The target was a bacterial YgiT-type zinc finger domain-containing protein.

Target sequence: MKCLYCDGQMERKLSTYTINRKGFHLYLEEIPAYVCTRCGEKAYDEDEVESIQNMIKKLEEDISKVRATI

Starting nanobody, numbered sequentially along the chain: QVQLVESGGGLVQAGGSLRLSCAVSGRTDNIYQMGWFRQAPGKEREFVATIRWSDGRTLYADSVKGRFTISRDTAKNMVFLQMNSLKIEDTALYYCAVIELDGGFYFRSPRLYDYWGQGTQVTVSS

Backbone model:
Amino acid sequence: MKCLYCDGQMERKLSTYTINRKGFHLYLEEIPAYVCTRCGEKAYDEDEVESIQNMIKKLEEDISKVRATI
Amino acid sequence: QVQLVESGGGLVQAGGSLRLSCAVSGRTDNIYQMGWFRQAPGKEREFVATIRWSDGRTLYADSVKGRFTISRDTAKNMVFLQMNSLKIEDTALYYCAVIELDGGFYFRSPRLYDYWGQGTQVTVSS
């Protein structure tokens, strides 16, 4: 796989993905990523991003329910 | 909740130019990436261009490269598409879309975009 920015080779590695939102912060350890060996730019597989997006949406929904019960 | 409103579509002759605008309102703190997609009748929605919000880096579909330019105004929460040298095959409903999730690369897949506008029609005549 080639880097979209510099045309360098991408390396498959585990990385920490950090998400910061109003009301919570999330650290996802050992998430597979592609890291450019030339420029260091990181990329994530579309399926992995979609899974994280769905998890975040579910989490936001659940937090809202907890807050509403008070 | 994020709302997207496109404008600037219309009827134009082949070889002409149009500039599309997209205004983002509501929750704008989490804009990671914005993009333009288009859909012609009887076809699937296709990627046109995308721009990363933090640094302005862009990616284009091969069919529009060199003719279309995506840009952004982070102060006004707007994204633009300058379309030059328009062709009949550029006729489509053009959608603006946004991704809120921080990722490393630009995403071409419509399924990763969280919010969509209602679209603006571009019609290119001979």

All structures here were modeled, and the effects on binding estimated from them have not been tested in the laboratory.

## Mutant 1: position 104

Changing glycine 104 to valine in the binder's CDR3 left the prediction about level with the starting design. The glycine had only grazed target Lys42 and Ala43, whereas the valine rested against target Val49. This added hydrophobic contact brought no clear benefit, and the starting design remained the current lead.

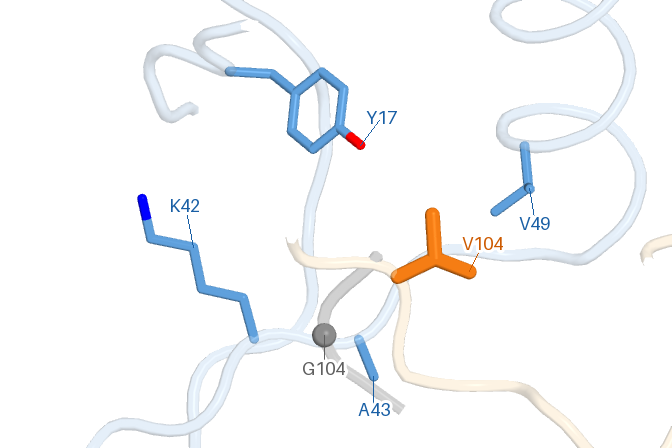
Glycine 104 to valine, with the old residue in gray, the new one in orange, and target Tyr17, Lys42, Ala43 and Val49 in blue. Only one of the repeated predictions is pictured each time, with dashes for its possible hydrogen bonds; only those that persist from model to model count as bonds in the text.

## Mutant 2: position 111

Arginine 111 to histidine, also in CDR3, was neither favored nor disfavored by the calculation and was not kept. Salt bridges to target Asp47 and Glu50 gave way to packing against target Glu46 and Glu50. The charge pairs therefore seemed replaceable, as salt bridges on a protein's surface often are.

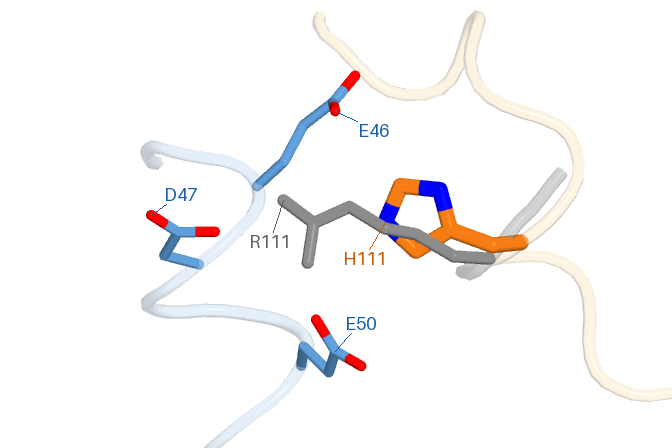
Arginine 111 to histidine beside target Glu46, Asp47 and Glu50.

## Mutant 3: positions 101, 102 and 106

This mutant combined leucine 101 to phenylalanine, aspartate 102 to leucine and tyrosine 106 to aspartate, all in CDR3. It came out ahead in the prediction and became the current lead.

Leu101 had lain against target Ile19, Val49, Ile52 and Gln53. In a shifted pose, Phe101 kept Ile19 and Gln53 and reached Arg21, Ile56 and Lys57. Asp102 had made a backbone hydrogen bond with target Tyr17, while Leu102 nestled among target Tyr17, Tyr44, Val49 and Ile52. Position 106 exchanged its hydrogen bond and packing with target Tyr5 for contact with Leu4.

Elsewhere, binder Gly103 paired with the backbone of target Tyr44, and binder Asp29 gained a salt bridge to target Arg21. Fuller coverage of a hydrophobic surface was a plausible reason for the gain, though no single change could take the credit.

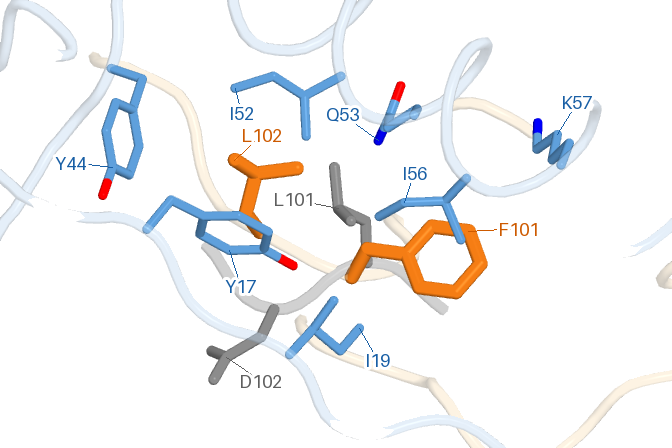
Leucine 101 to phenylalanine and aspartate 102 to leucine among target Tyr17, Ile19, Tyr44, Ile52, Gln53, Ile56 and Lys57.

## Mutant 4: position 104

Glycine 104 to valine, repeated on the new lead, gave a predicted loss. Valine again met target Val49, which glycine had only brushed. However, binder Arg52 lost its hydrogen bond to target Tyr5, and binder Arg57 its salt bridge to target Glu41. In this setting, fitting in the side chain may have cost more than the new contacts returned.

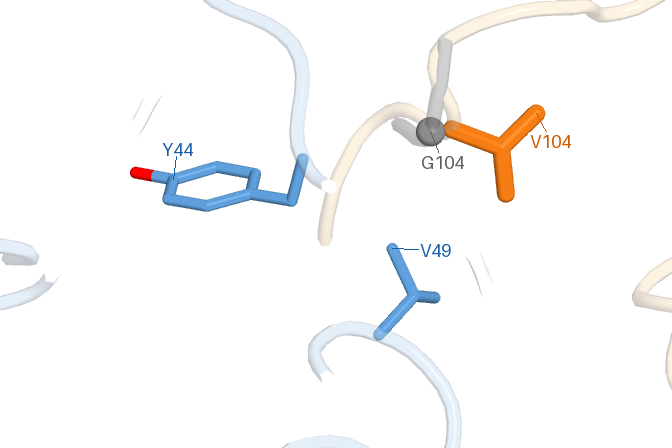
Glycine 104 to valine near target Tyr44 and Val49.

## Mutant 5: position 29

With aspartate 29 changed to isoleucine in CDR1, the binder was predicted to bind more weakly. Aspartate's salt bridge to target Arg21 was reduced to a glancing contact. Binder Glu100 paired with that arginine instead but also sat close to target Glu60, so repulsion between the two acids may have contributed.

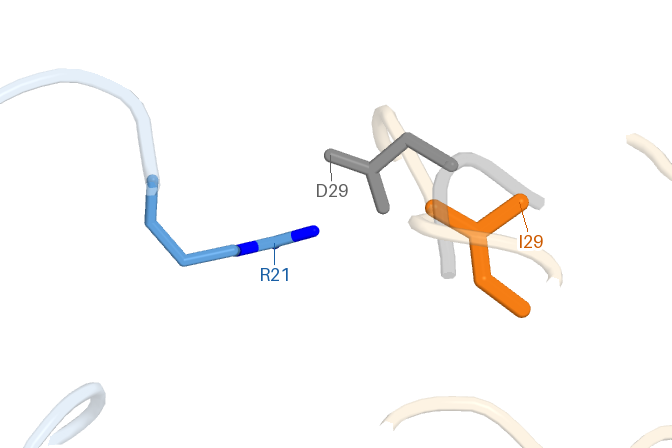
Aspartate 29 to isoleucine beside target Arg21.

## Mutant 6: positions 33 and 103

Glutamine 33 to glutamate in CDR1, together with glycine 103 to tyrosine in CDR3, was disfavored by the calculation. Both versions of residue 33 scarcely reached target Tyr5. Tyr103 leaned on target Lys42, and the backbone hydrogen bond to target Tyr44 passed from binder residue 103 to Gly104. Binder Leu102 also lost target Ile52, suggesting that the loop had slipped out of register.

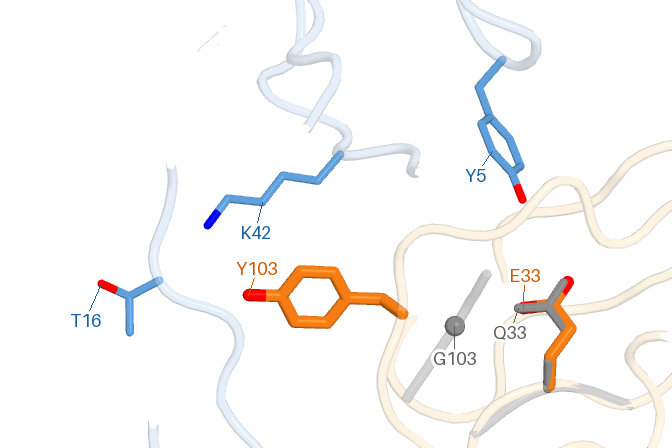
Glycine 103 to tyrosine and glutamine 33 to glutamate near target Tyr5, Thr16 and Lys42, with the old binder laid onto the new pose.

## Mutant 7: position 106

Aspartate 106 to asparagine in CDR3 came out behind in the prediction. Aspartate had sat against target Leu4, but asparagine only skimmed target Leu4 and Glu46. The bonds from binder Arg52 to target Tyr5 and binder Arg57 to target Glu41 also disappeared. Since the two side chains are similar in size, the negative charge may have helped organize this region.

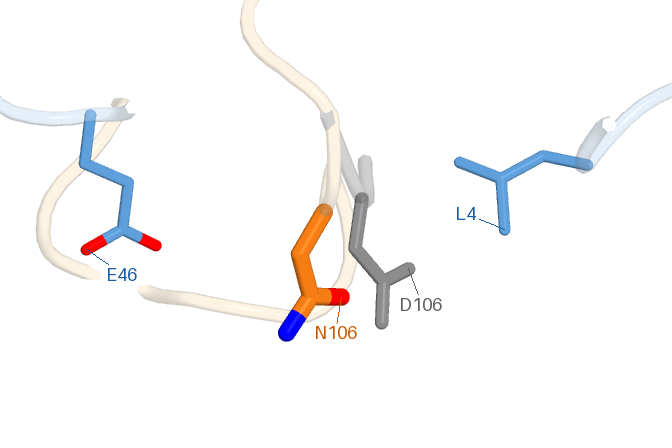
Aspartate 106 to asparagine near target Leu4 and Glu46.

## Mutant 8: position 104

Changing glycine 104 to serine in CDR3 produced a predicted loss. Serine hydrogen-bonded to the backbone of target Tyr44, where glycine had made little contact. Meanwhile binder Arg52 lost its bond to target Tyr5, and binder Asp106 its packing with target Leu4. The local hydrogen bond apparently did not repay the disturbance elsewhere.

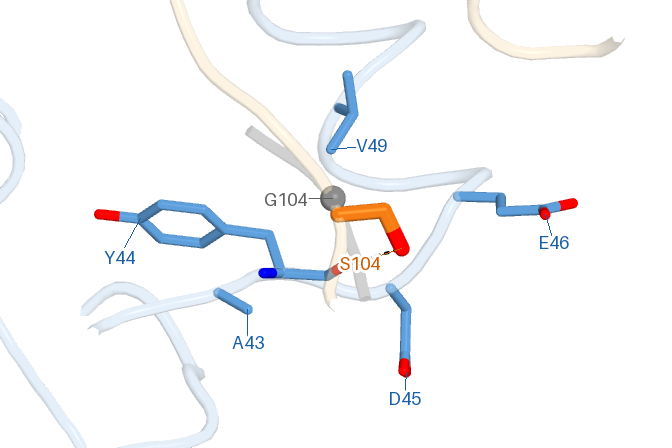
Glycine 104 to serine beside target Ala43, Tyr44, Asp45, Glu46 and Val49.

## Mutant 9: position 108

Arginine 108 to isoleucine in CDR3 was predicted to weaken binding. Arginine had lightly touched target Leu4, whereas isoleucine found no lasting partner on the target, and binder Asp106 stopped packing against that leucine. The arginine may have mattered more for loop shape than for its own contact.

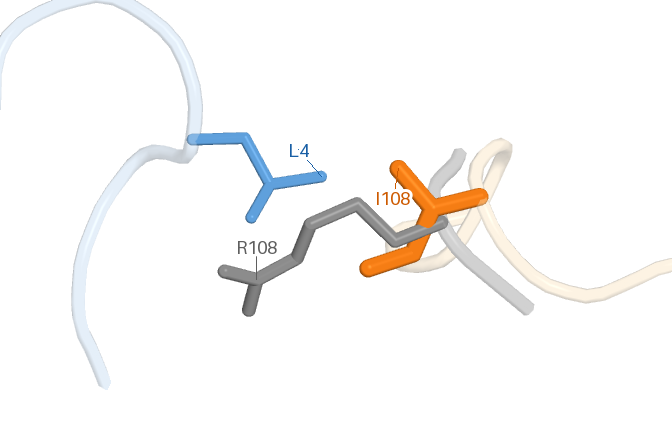
Arginine 108 to isoleucine near target Leu4.

## Mutant 10: positions 29 and 57

Aspartate 29 to tyrosine in CDR1 and arginine 57 to lysine in CDR2 together came out behind in the prediction. In the current lead, Asp29 paired with target Arg21, and Arg57 engaged target Tyr5 and Glu41. The mutant could not be placed reliably on the target, so its contacts offered no explanation.

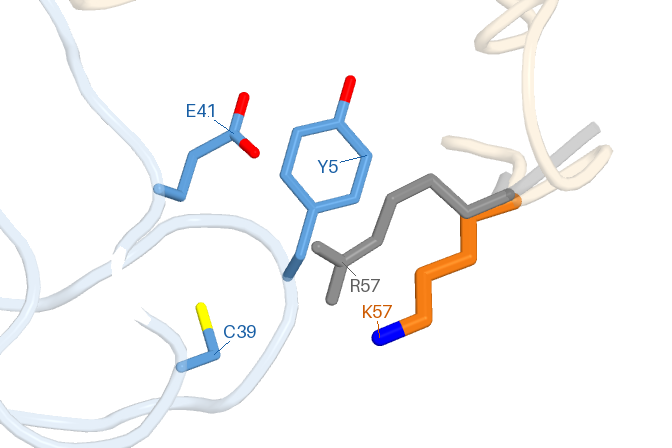
Arginine 57 to lysine with target Tyr5, Cys39 and Glu41.

## Mutant 11: position 107

Phenylalanine 107 to asparagine in CDR3 was favored by the calculation and carried forward. The ring had rested on target Tyr5, while asparagine made only faint contact with target Leu4 and Tyr5. Further along the loop, binder Ser109, Arg111 and Leu112 gained contacts with target Glu46, Glu50 and Val49, respectively. Removing the ring may have let CDR3 settle against that helix, although binder Arg52 and Arg57 each lost a polar contact.

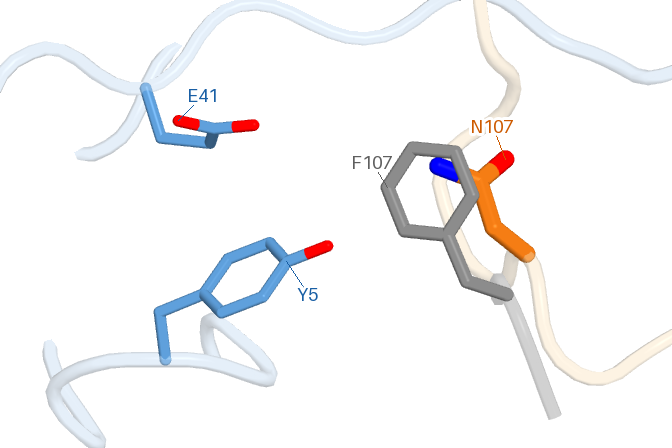
Phenylalanine 107 to asparagine near target Tyr5 and Glu41.

## Mutant 12: position 57

Arginine 57 to tryptophan in CDR2 made no appreciable predicted difference and was not retained. Both residues lay against target Tyr5, but only arginine bonded to its backbone. New hydrogen bonds from binder Gln33 and Asn107 to the same tyrosine may have compensated.

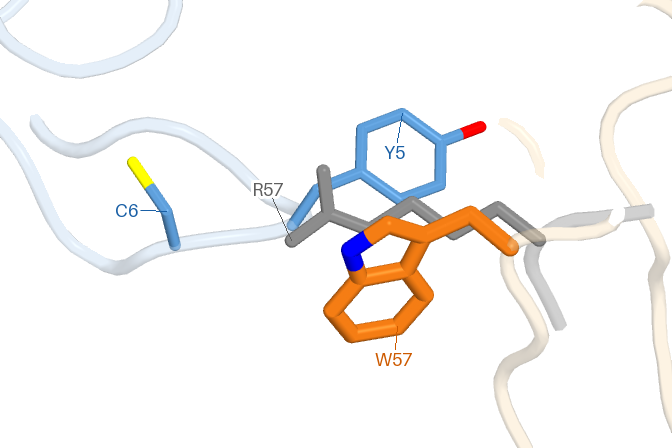
Arginine 57 to tryptophan beside target Tyr5 and Cys6.

## Mutant 13: positions 52, 57 and 104

Arginine 52 to serine and arginine 57 to lysine in CDR2, with glycine 104 to serine in CDR3, gave a large predicted loss. Arg52 had formed a salt bridge with target Glu41, but Ser52 held no stable contact. Lys57 paired with that glutamate and stayed against target Tyr5, losing the bond to its backbone. Ser104 again bonded to the backbone of target Tyr44. Losing both arginines plausibly hurt, but serine 104 had also been disfavored alone.

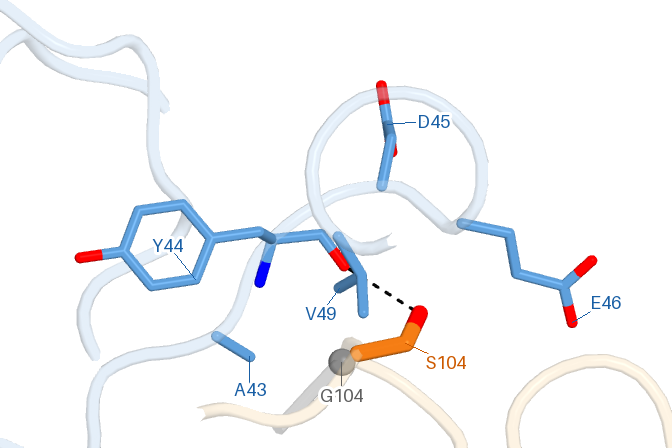
Glycine 104 to serine with target Ala43, Tyr44, Asp45, Glu46 and Val49.

## Mutant 14: positions 52, 101 and 106

This mutant joined arginine 52 to alanine in CDR2 with phenylalanine 101 to isoleucine and aspartate 106 to asparagine in CDR3. It was predicted to bind far more weakly. Ala52 could not keep the salt bridge to target Glu41. Ile101 retained phenylalanine's packing partners but lost the backbone hydrogen bond with target Tyr17, and Asn106 loosened from target Leu4. Binder Asp29 also let go of target Arg21, so several losses probably added up.

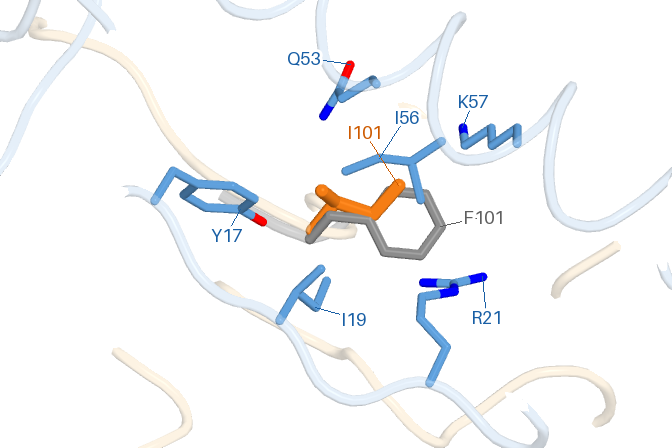
Phenylalanine 101 to isoleucine among target Tyr17, Ile19, Arg21, Gln53, Ile56 and Lys57.

## Mutant 15: positions 33 and 104

Glutamine 33 to glutamate in CDR1 and glycine 104 to valine in CDR3 yielded a predicted gain, and both entered the current lead. Two marginal contacts became definite: Glu33 hydrogen-bonded to target Tyr5, and Val104 fitted against target Glu46 and Val49. Binder Arg52 regained its bond to target Tyr5, and binder Arg57 its salt bridge to target Glu41.

Valine alone had been neutral once and disfavored once, and the glutamate had appeared in a losing pair. Their value here may have depended on each other or on the Asn107 now present in the binder.

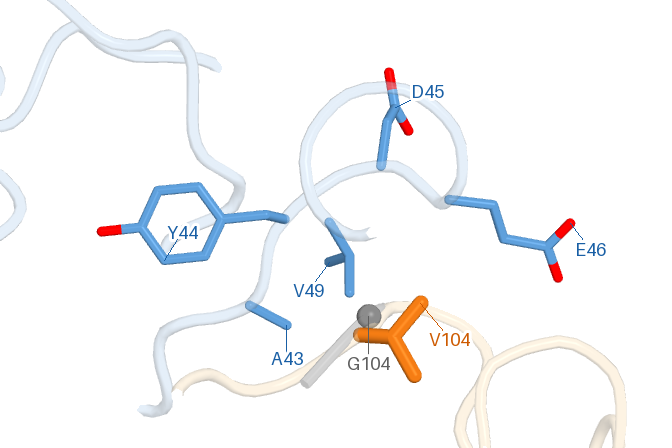
Glycine 104 to valine beside target Ala43, Tyr44, Asp45, Glu46 and Val49.

## Mutant 16: position 29

Aspartate 29 to tyrosine in CDR1, this time alone, roughly tied with the current lead in the prediction, so aspartate stayed. The salt bridge to target Arg21 was replaced by packing along target Arg21 and Lys22. An aromatic ring can lie against long basic side chains, which perhaps supplied compensation that isoleucine had not.

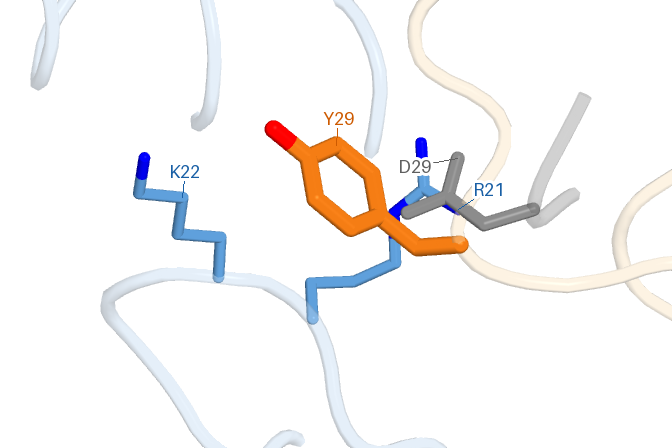
Aspartate 29 to tyrosine beside target Arg21 and Lys22.

## Mutant 17: position 99

With isoleucine 99 changed to leucine in CDR3, the binder was predicted to bind more tightly and became the current lead. Either residue only brushed target Gln53, so direct contact did not explain the gain. Binder Glu100 acquired a salt bridge to target Lys57 while binder Asp114 lost a hydrogen bond to target Gln53, hinting at an adjustment of the loop.

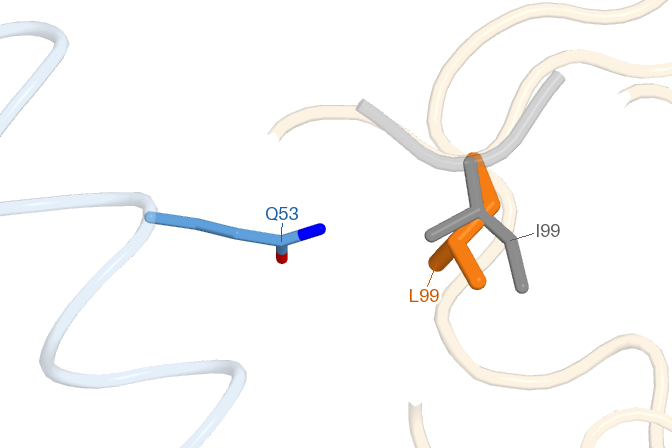
Isoleucine 99 to leucine near target Gln53.

## Mutant 18: positions 33, 57 and 112

Glutamate 33 to serine, arginine 57 to lysine and leucine 112 to isoleucine, one in each CDR, were strongly disfavored by the calculation. Ser33 lost the hydrogen bond to target Tyr5, and Lys57 stayed against that tyrosine without bridging to target Glu41. Ile112 kept target Glu46 and Val49 but traded Glu50 for a backbone hydrogen bond with Gln53. Binder Arg52 also lost its bond to target Tyr5, making damage to this polar network a likely cause.

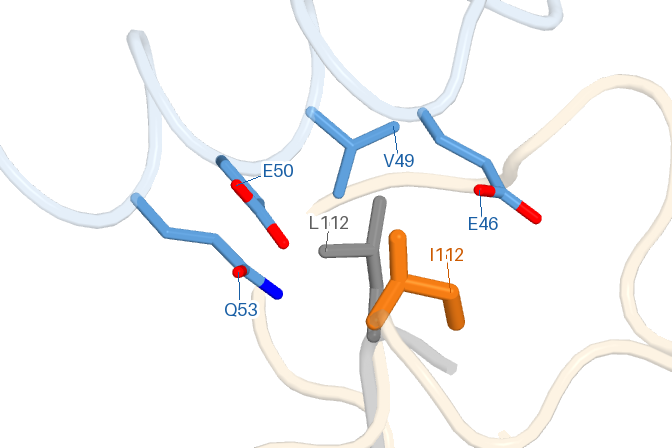
Leucine 112 to isoleucine near target Glu46, Val49, Glu50 and Gln53.

## Mutant 19: positions 30, 33 and 104

Asparagine 30 to tyrosine and glutamate 33 to tryptophan in CDR1, plus valine 104 to phenylalanine in CDR3, came out far behind in the prediction. Asn30 and Glu33 had hydrogen-bonded to target Arg21 and Tyr5, respectively, and Val104 had contacted target Glu46 and Val49. No trustworthy arrangement emerged for the mutant, so crowding by the three aromatic side chains remained a conjecture.

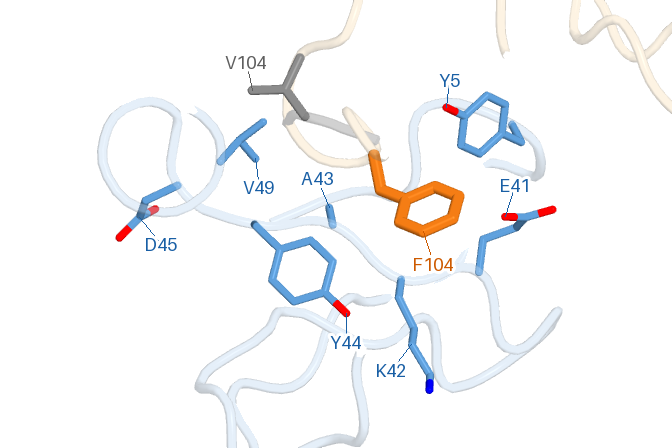
Valine 104 to phenylalanine with target Tyr5, Glu41, Lys42, Ala43, Tyr44, Asp45 and Val49.

## What the predictions favored

The best design was mutant 17, which came out far ahead of the start in the prediction and had a confidently modeled interface. It differed from the start by Glu33, Leu99, Phe101, Leu102, Val104, Asp106 and Asn107.

Final sequence: QVQLVESGGGLVQAGGSLRLSCAVSGRTDNIYEMGWFRQAPGKEREFVATIRWSDGRTLYADSVKGRFTISRDTAKNMVFLQMNSLKIEDTALYYCAVLEFLGVFDNRSPRLYDYWGQGTQVTVSS

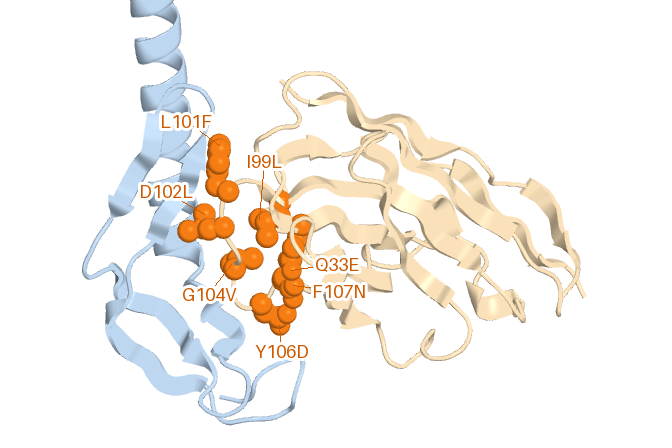
The whole final complex, with the target in pale blue, the binder in pale orange and side chains that differ from the start as orange spheres.

The predictions favored a hydrophobic center in CDR3. Binder Phe101 and Leu102, introduced together, covered target Tyr17, Ile19, Tyr44, Val49, Ile52 and Ile56. Binder Gly103 and Phe105 paired with the backbone of target Tyr44, while binder Val104 and Leu112 covered target Glu46 and Val49. Valine at 104 featured in a gain only alongside binder Glu33 and Asn107.

Around this center, the preference was for polar side chains. Binder Glu33, Arg52 and Asn107 hydrogen-bonded to target Tyr5, and binder Arg52 and Arg57 paired with target Glu41. Acids at binder positions 100 and 114 met target Lys57, and binder Asp29 met target Arg21. Single changes supported leucine over isoleucine at 99, aspartate over asparagine at 106 and asparagine over phenylalanine at 107. Tyrosine at 29, tryptophan at 57 and histidine at 111 were tolerated where tried.

The predictions argued against isoleucine at 29 or 108 and serine at 104. Less certainly, because these came only in combinations, they discouraged removing Arg52, placing lysine at 57, or putting an aromatic ring at 103 or 104, where the loop ran closely along the target's backbone.